Engineer: The target is a ubiquitin-like domain-containing protein from Streblomastix strix.

Target sequence: MKALNLGVKVNQRQTQFNLLVVQNMEVKYLRTRIAAQLDASPDQIYLTFQKKEVSDKNRDGQDNTLLDYNIRGNCWVQAQVVEAEGLKL

Starting nanobody, numbered sequentially along the chain: QVQLQESGGGLVQAGGSLRLSCAASGSTSSIDAIGWYRQAPGKLRELVAAISSSGSTDYADSVKGRFTISRDNAKNTVYLQMNSLKAEDTAVYYCNALVIRPRRVYDYWGQGTQVTVSS

The two are predicted to dock like this:
């Protein structure tokens, strides 16, 4: 288990912050912690890394981890807060 | 349950050093990682240093080479050694503990300690 300093860029707010995570942390917990920082619900948080959507679960319904996306220390994920009525996935 | 208490903050001249302590009590064997965050007025809280239960460490680029995180397991205490302090290091510093369980992640926070670096 490795502790990581993960950067989060919030594109529509022109803000950024860093979070303590661990490499085997499930993506759903990262989403929840980002949502809490932004005073939003987790289902409002759209996450990408290297232009790829970061999803809570894979095709088989198994929980993804930060390691599954090769998310490492000193890197940045992008976050967008999406309004519920405007959500188009 | 985990309780955290920070200490060691204060006023220091630029170029100086301080050592912050984060004393943990309660269910301390369950802690998976401890981090030091800082928050300056009008800014978001930012992580500056982290240490895991396995002893792995990571740092923000802005403090790398100047700050060192370490722990003393016998005392359930994590330290932040801050050297070559700059005015931009002025902030309230918070200790955070992560406890990771199958259905939930718990965050525990201390009350913070003020670090002020005079130029």
């Amino acid at each position: 288990m490795k502790a990581l300093n993960l950067g989060v860029k919030v594109n529509q707010r022109q803000t950024q912050f860093n979070l303590l995570v661990v490499q085997n942390m499930e993506v759903k917990y990262l989403r929840t912690r980002i949502a809490a920082q932004l005073d939003a619900s987790p289902d409002q948080i759209y996450l990408t890394f290297q232009k790829k959507e970061v999803s809570d679960k894979n095709r088989d319904g198994q929980d993804n981890t930060l390691l599954d996306y090769n998310i490492r220390g000193n890197c940045w994920v992008q976050a967008q807060v999406v309004e519920a009525e405007g959500l188009k996935l | 349950q985990v309780q955290l208490q920070e200490s060691g903050g204060g006023l220091v001249q630029a170029g100086g050093s301080l050592r912050l302590s984060c004393a943990a009590s309660g269910s301390t064997s369950s802690i998976d990682a401890i981090g030091w965050y800082r928050q300056a007025p009008g800014k978001l809280r930012e992580l500056v240093a982290a240490i895991s239960s396995s002893g792995s460490t990571d740092y923000a680029d802005s403090v790398k080479g100047r700050f060192t995180i370490s722990r003393d397991n016998a005392k359930n205490t994590v330290y932040l050694q801050m050297n070559s302090l700059k005015a931009e290091d002025t902030a309230v510093y918070y200790c955070n503990a992560l406890v990771i369980r199958p259905r939930r992640v718990y965050d525990y926070w201390g009350q913070g300690t003020q670090v002020t670096v005079s130029s």

Analyst: Every structure and binding effect here is computed rather than measured, however plausible it seems.

Engineer: Is predicted binding preserved, improved or reduced following Ser52Thr in the nanobody's CDR2?

Analyst: Preserved. Serine and threonine both rest against the target's Ala3, so the added methyl finds no new partner. The binder's Leu47 and Asp58 lose their contacts with target Asn5, at no evident cost. The starting design remains the reference, our best so far.

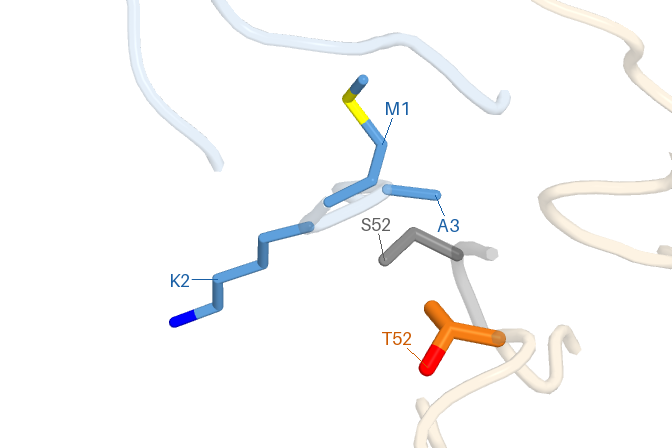
Ser52Thr beside target Met1, Lys2 and Ala3, with the old side chain gray, the new one orange and target residues blue. The close-ups each come from a single predicted structure, whose polar contacts are dashed; the text follows the consensus of the predictions, so the two can differ.

Engineer: Is Gly35Leu + Arg104Lys expected to be a help, a hindrance or neither?

Analyst: A hindrance. In the reference, Gly35 in CDR1 grazes the target's Leu20, and the backbone of Arg104 in CDR3 hydrogen-bonds to target Tyr29. This candidate has no reliable pose. Lysine keeps the charge and backbone, so crowding by leucine is a plausible cause, but neither substitution is isolated.

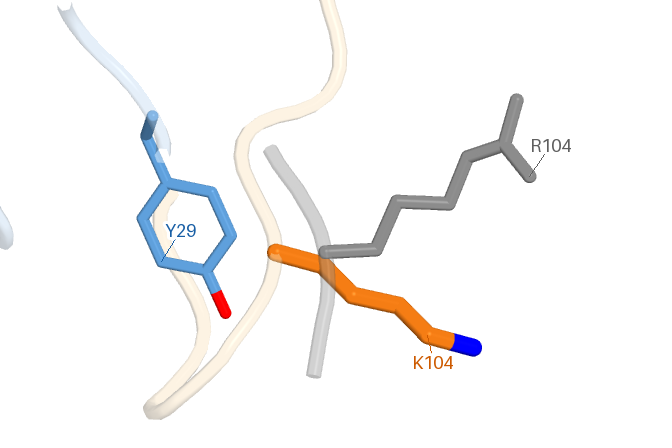
Arg104Lys near target Tyr29, with the candidate laid onto the reference pose.

Engineer: Choose one label for the predicted effect of Ser53Asn + Ile100Gly + Arg104Phe: beneficial, detrimental or neutral.

Analyst: Neutral. Asn53 in CDR2 brushes the target's Met1, where serine had no steady partner. In CDR3, Gly100 gives up isoleucine's packing on target Val22, and Phe104 loses the hydrogen bond to Tyr29. Framework contact with target Phe17 and the bond to Asn5 also go. The contacts don't explain why so much loss is tolerated, and the reference stays.

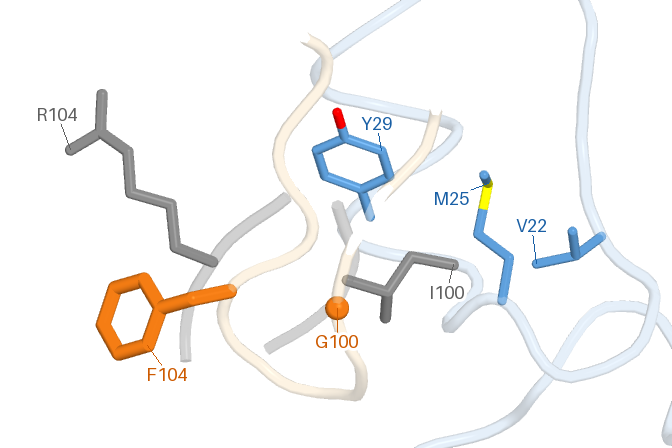
Ile100Gly and Arg104Phe with target Val22, Met25 and Tyr29.

Engineer: Does the Asn96Gln candidate bind less well than the reference in the model?

Analyst: No, about as well. At the base of CDR3, either amide only skims the target's Leu20 and Arg33. The extra methylene apparently reaches nothing useful, and Asn96 stays.

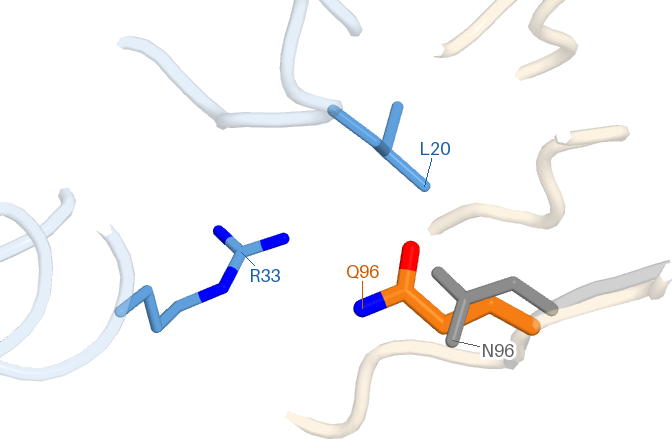
Asn96Gln near target Leu20 and Arg33.

Engineer: Would Ser56Gly + Pro102Gly + Val105Ser be preferred over the reference for engaging the target?

Analyst: No, the reference is predicted to bind better. There, Ser56 in CDR2 lies lightly against the target's Lys2 and Ala3, while in CDR3 Pro102 grazes target Tyr29 and Val105 packs against it. The candidate cannot be placed with confidence. Two glycines may loosen the loops, and serine offers an aromatic ring less nonpolar surface, but their effects can't be separated.

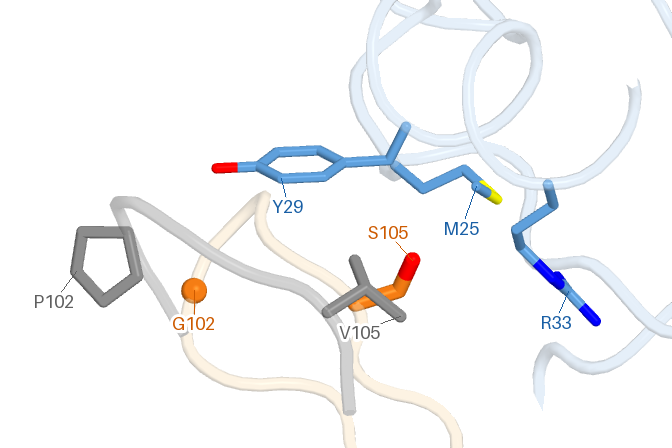
Val105Ser and Pro102Gly with target Met25, Tyr29 and Arg33.

Engineer: What happens to predicted binding with Ser53Met + Ser54Leu + Tyr59Leu?

Analyst: It is preserved. These CDR2 positions sit at the margin: before and after, 53 has no steady partner, 54 brushes the target's Met1 and 59 brushes its Asn5. Hydrophobic side chains probably gain little where they can't be buried. The reference is unchanged.

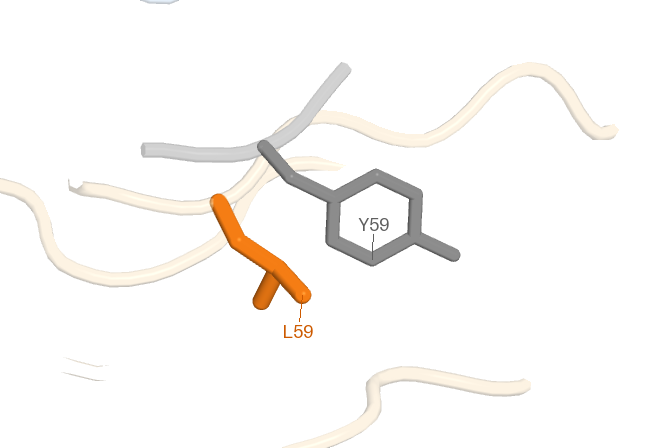
Ser54Leu's companion substitution Tyr59Leu, with no target residue close enough to be drawn.

Engineer: What is your verdict on Ser56Asn + Val105Ala: help, hindrance or neither?

Analyst: A predicted help. Where serine only grazed the target, the longer Asn56 hydrogen-bonds to the backbone of its Ala3. Ala105 still packs against target Tyr29, and the binder's Leu98 gains contact with target Met25. The new bond may secure CDR2, or the smaller alanine may let CDR3 settle closer. Both substitutions enter the reference, with the credit undivided.

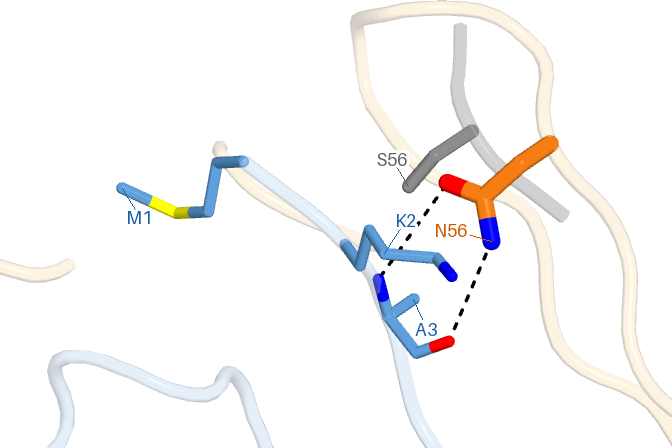
Ser56Asn beside target Met1, Lys2 and Ala3.

Engineer: Which label fits Asn56Ser + Pro102Gly + Ala105Val?

Analyst: Detrimental, by prediction. This undoes the two substitutions that came with the Ala3 hydrogen bond and closer Met25 contact, and removes a proline that has no steady target partner. No dependable pose emerges. Reversal alone could explain the drop, so it says little about Gly102.

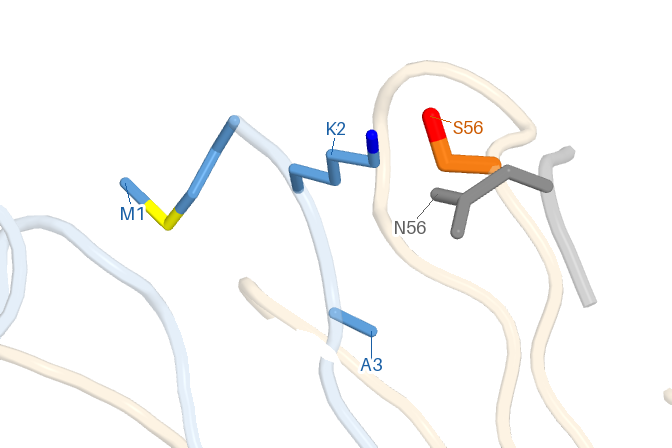
Asn56Ser beside target Met1, Lys2 and Ala3.

Engineer: Is the Leu98Phe candidate expected to bind less well than the reference?

Analyst: No, it is predicted to bind better. Leu98 in CDR3 packs against the target's Leu20, Val21, Val22 and Met25. Phenylalanine keeps Val22 and Met25 and reaches Arg33. Its broad ring probably suits this hydrophobic patch and the arginine bordering it. Phe98 is carried forward.

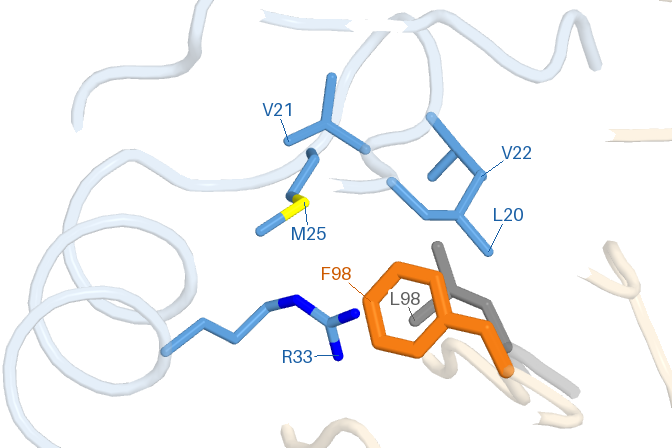
Leu98Phe among target Leu20, Val21, Val22, Met25 and Arg33.

Engineer: Would the model prefer Asp107Asn over the reference?

Analyst: No, the reference is predicted to bind far better. Asp107 in CDR3 forms a salt bridge with the target's Arg33. Asparagine is similar in size but uncharged, and the candidate has no trustworthy pose. This arrangement of the interface seems to depend on that charge pair.

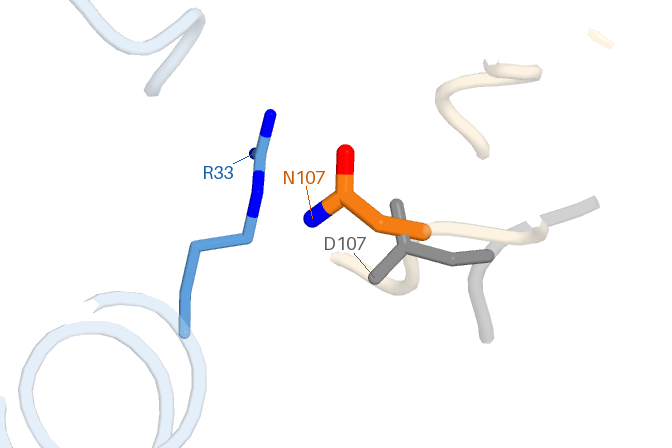
Asp107Asn beside target Arg33.

Engineer: Does Asp32Thr preserve, improve or reduce predicted binding?

Analyst: It improves it. Asp32 in CDR1 lies against the target's Met1, and threonine keeps that contact while adding Val22. A neutral side chain with a methyl group likely suits these nonpolar neighbors better than a carboxylate does. Thr32 joins the reference.

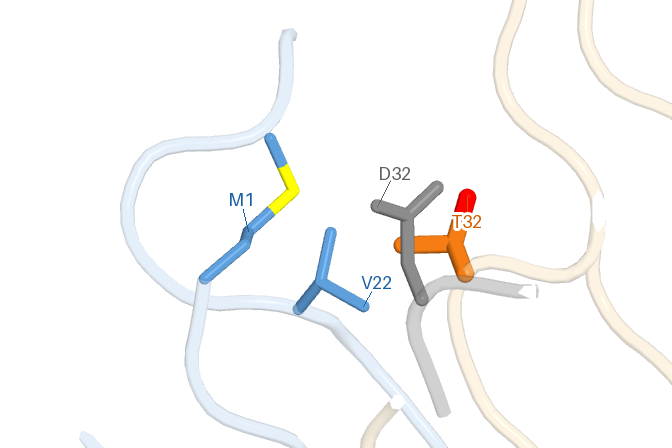
Asp32Thr with target Met1 and Val22.

Engineer: And Phe98Leu: a help, a hindrance or neither?

Analyst: A large predicted hindrance. In this reference, Phe98 spans the target's Leu20, Val22, Met25 and Arg33. Leucine keeps Leu20 and Met25 and touches Val21, but loses Val22 and Arg33, while the binder's Ile100 loses Met25. A new hydrogen bond from binder Ser54 to the backbone of target Met1 doesn't compensate. Both directions of this swap favor the ring.

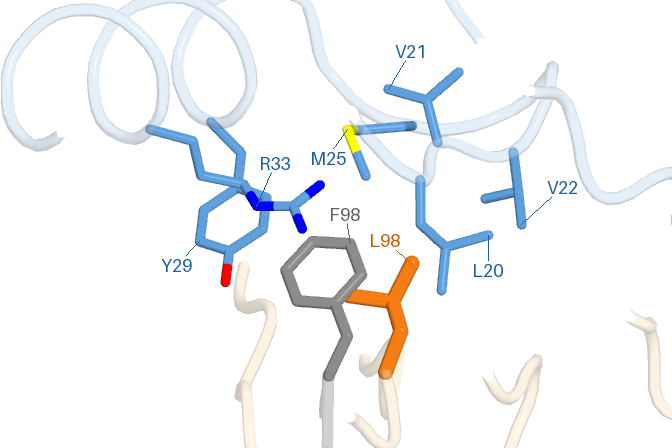
Phe98Leu among target Leu20, Val21, Val22, Met25, Tyr29 and Arg33.

Engineer: With Thr32 in place, is Asp107Asn beneficial, detrimental or neutral?

Analyst: Strongly detrimental in the prediction. Asp107 still pairs with the target's Arg33 in the reference, and without its charge the pose is again uncertain. The added CDR1 packing apparently can't stand in for the salt bridge.

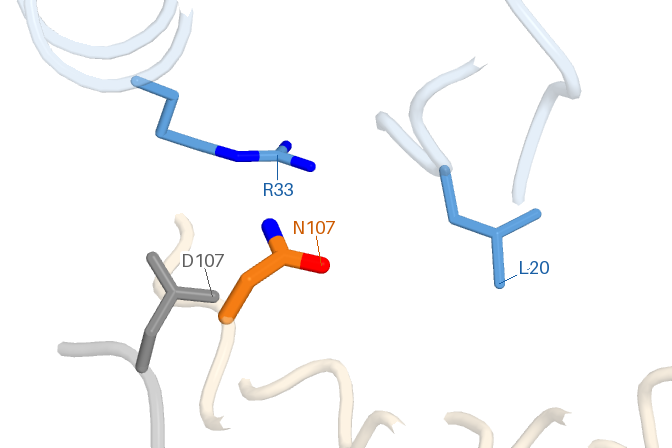
Asp107Asn with target Leu20 and Arg33.

Engineer: Does Pro102Gly + Asp107Asn bind less well than the reference?

Analyst: Yes, it is predicted to bind far less well. Pro102 only grazes the target's Tyr29, while Asp107 supplies the bridge to Arg33. No convincing pose appears, and whatever freedom glycine gives CDR3 does not by itself offset the lost charge.

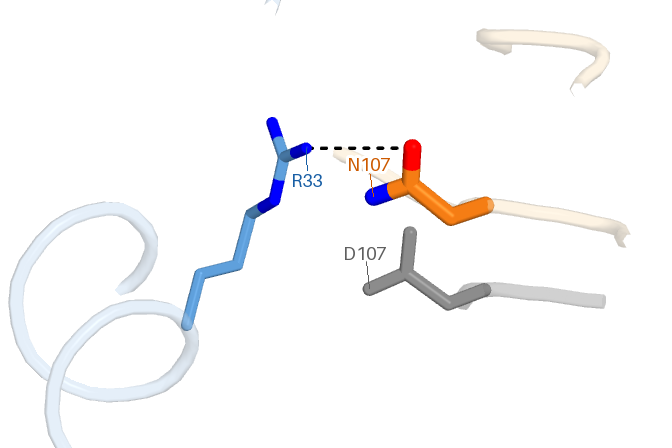
Asp107Asn, from the candidate that also carries Pro102Gly, beside target Arg33.

Engineer: Would Asn56Ser + Asp107Asn be preferred for engaging the target?

Analyst: No, the reference is expected to bind much better. Its Asn56 packs against the target's Lys2 and hydrogen-bonds to the Ala3 backbone, so this candidate alters polar anchors in both CDR2 and CDR3. Its placement is unresolved. Asp107Asn alone already causes a large drop, which leaves the serine's share unknown.

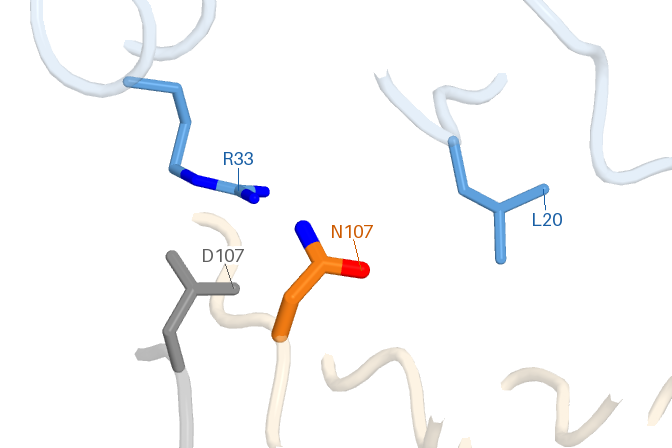
Asp107Asn, from the candidate that also carries Asn56Ser, with target Leu20 and Arg33.

Engineer: Is predicted binding preserved, improved or reduced by Ile34Thr + Asp107Asn?

Analyst: Greatly reduced. Ile34 in CDR1 makes only glancing contact with the target's Leu20, and the model finds no firm pose for the candidate. Losing the Arg33 salt bridge is probably explanation enough, and threonine provides no rescue.

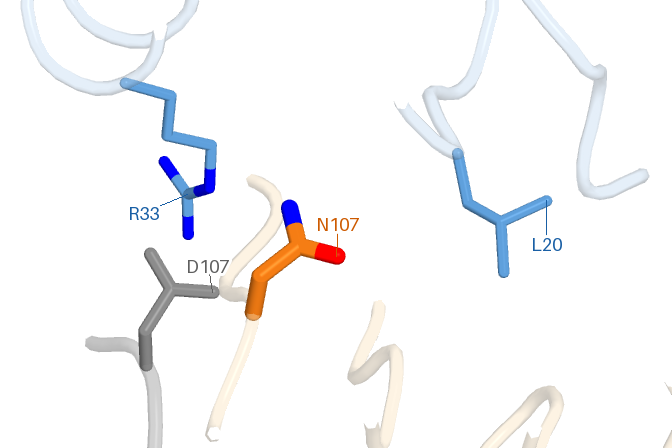
Asp107Asn, from the candidate that also carries Ile34Thr, with target Leu20 and Arg33.

Engineer: What is your verdict on Arg101Val + Pro102Gly + Asp107Asn?

Analyst: A predicted help, and all three enter the reference. The pose shifts. Arg101 and Pro102 both grazed the target's Tyr29; now Val101 has no steady partner, and the Gly102 backbone hydrogen-bonds to target Asn24. Asn107 packs against Arg33 without a salt bridge. The binder's Leu44 gains target Leu38, Ile100 gains Met1, and Asp58 forms a hydrogen bond with Asn5. In exchange, binder Thr32 leaves Val22, Ala33 leaves Leu20, and Tyr37 loses its bond to the Leu20 backbone.

Engineer: How does that square with the earlier Pro102Gly + Asp107Asn candidate?

Analyst: They differ only by Arg101Val, so that substitution makes the difference in this background, though its effect alone is unknown. Valine makes no lasting contact, which suggests an indirect role. It may reshape the loop, or removing a positive charge may ease the approach to the target's Arg33 once aspartate is gone.

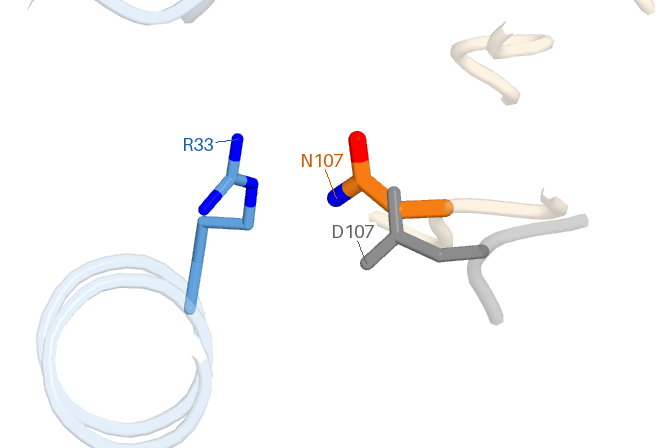
Asp107Asn, from the candidate that also carries Arg101Val and Pro102Gly, beside target Arg33.

Engineer: Choose one label for Arg104Asp.

Analyst: Detrimental, by a wide predicted margin. Arg104 now packs against the target's Tyr29, and the candidate has no reliable pose. Aspartate is probably too short to cover the ring, and its negative charge may be unwelcome near target Glu26. Phenylalanine was tolerated here with other substitutions in the earlier pose, so arginine need not be essential in every setting.

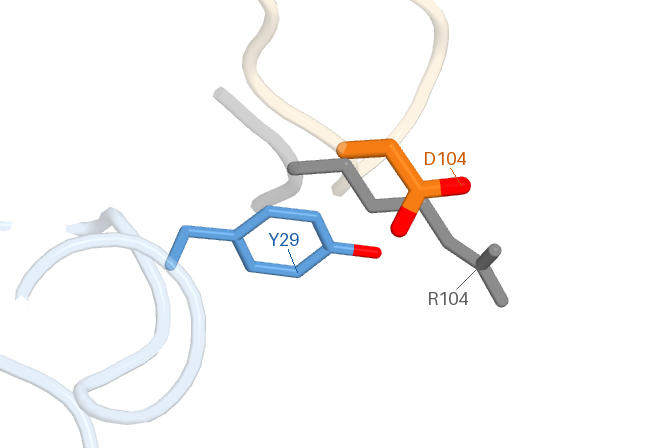
Arg104Asp near target Tyr29, with the candidate laid onto the reference pose.

Engineer: Does Ile100Tyr + Gly102Leu + Arg104Ile bind less well than the reference?

Analyst: Yes, far less well in the prediction. In the reference, Ile100 packs against the target's Met1 and Val22, Gly102 bonds to Asn24, and Arg104 lies on Tyr29. The candidate can't be positioned confidently. Tyrosine may be too bulky, and leucine may disfavor the turn glycine allows, but no single substitution can be blamed.

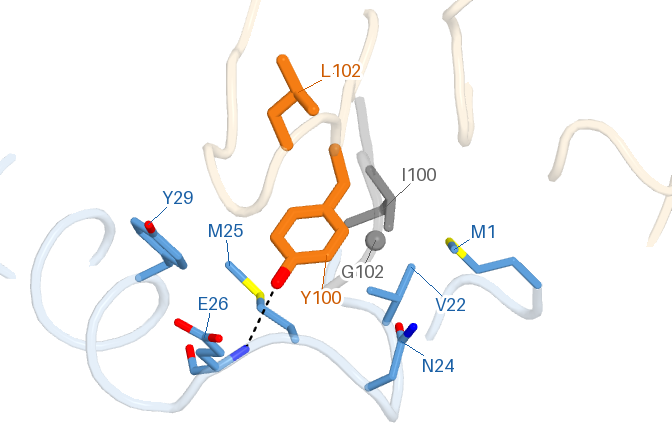
Ile100Tyr and Gly102Leu with target Met1, Val22, Asn24, Met25, Glu26 and Tyr29.

Engineer: Which design comes out best overall?

Analyst: The one carrying Asp32Thr + Ser56Asn + Leu98Phe + Arg101Val + Pro102Gly + Val105Ala + Asp107Asn. It is predicted to bind far better than the start, with a confidently modelled interface.

Its sequence is: QVQLQESGGGLVQAGGSLRLSCAASGSTSSITAIGWYRQAPGKLRELVAAISSSGNTDYADSVKGRFTISRDNAKNTVYLQMNSLKAEDTAVYYCNAFVIVGRRAYNYWGQGTQVTVSS

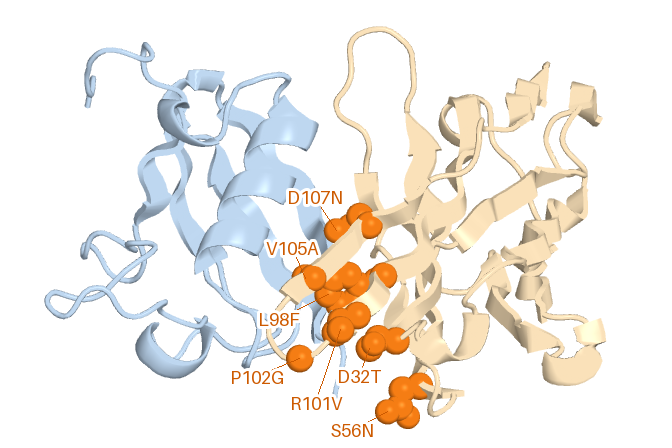
The whole final complex, with the target pale blue, the binder pale orange and side chains that differ from the start shown as orange spheres.

Engineer: What does this target want from a binder?

Analyst: The predictions favor nonpolar cover for its strand around Leu20 and the adjoining loop. The clearest preference is an aromatic ring at binder position 98, which ends up on target Leu20 and Val21. Ile100 covers Met1 and Val22, while binder Leu44, Leu47 and Ala50 extend the packing across Phe17, Asn18, Leu20 and Leu38. Threonine at 32 and asparagine at 56 came with gains in the earlier pose, though neither is a main contact in the final one.

They also favor a CDR3 that follows the target from Asn24 to Arg33. Gly102 offers a backbone bond to Asn24, positive Arg103 pairs with Glu26 through both charge and backbone, long Arg104 lies on Tyr29, and small Ala105 fits against Met25 and Tyr29. Asn107 and Trp109 pack against Arg33. Hydrogen bonds from binder Asp58 to target Asn5 and from the binder's Arg45 backbone to target Gln37 secure the edges.

The predictions argue against shrinking Phe98 to leucine, putting aspartate at 104, or enlarging 100 and 102 while replacing Arg104, and extra hydrophobic bulk at the CDR2 margin gains nothing. Position 107 is best kept acidic for the target's Arg33 unless the loop changes with it, since asparagine is favored only alongside both Val101 and Gly102.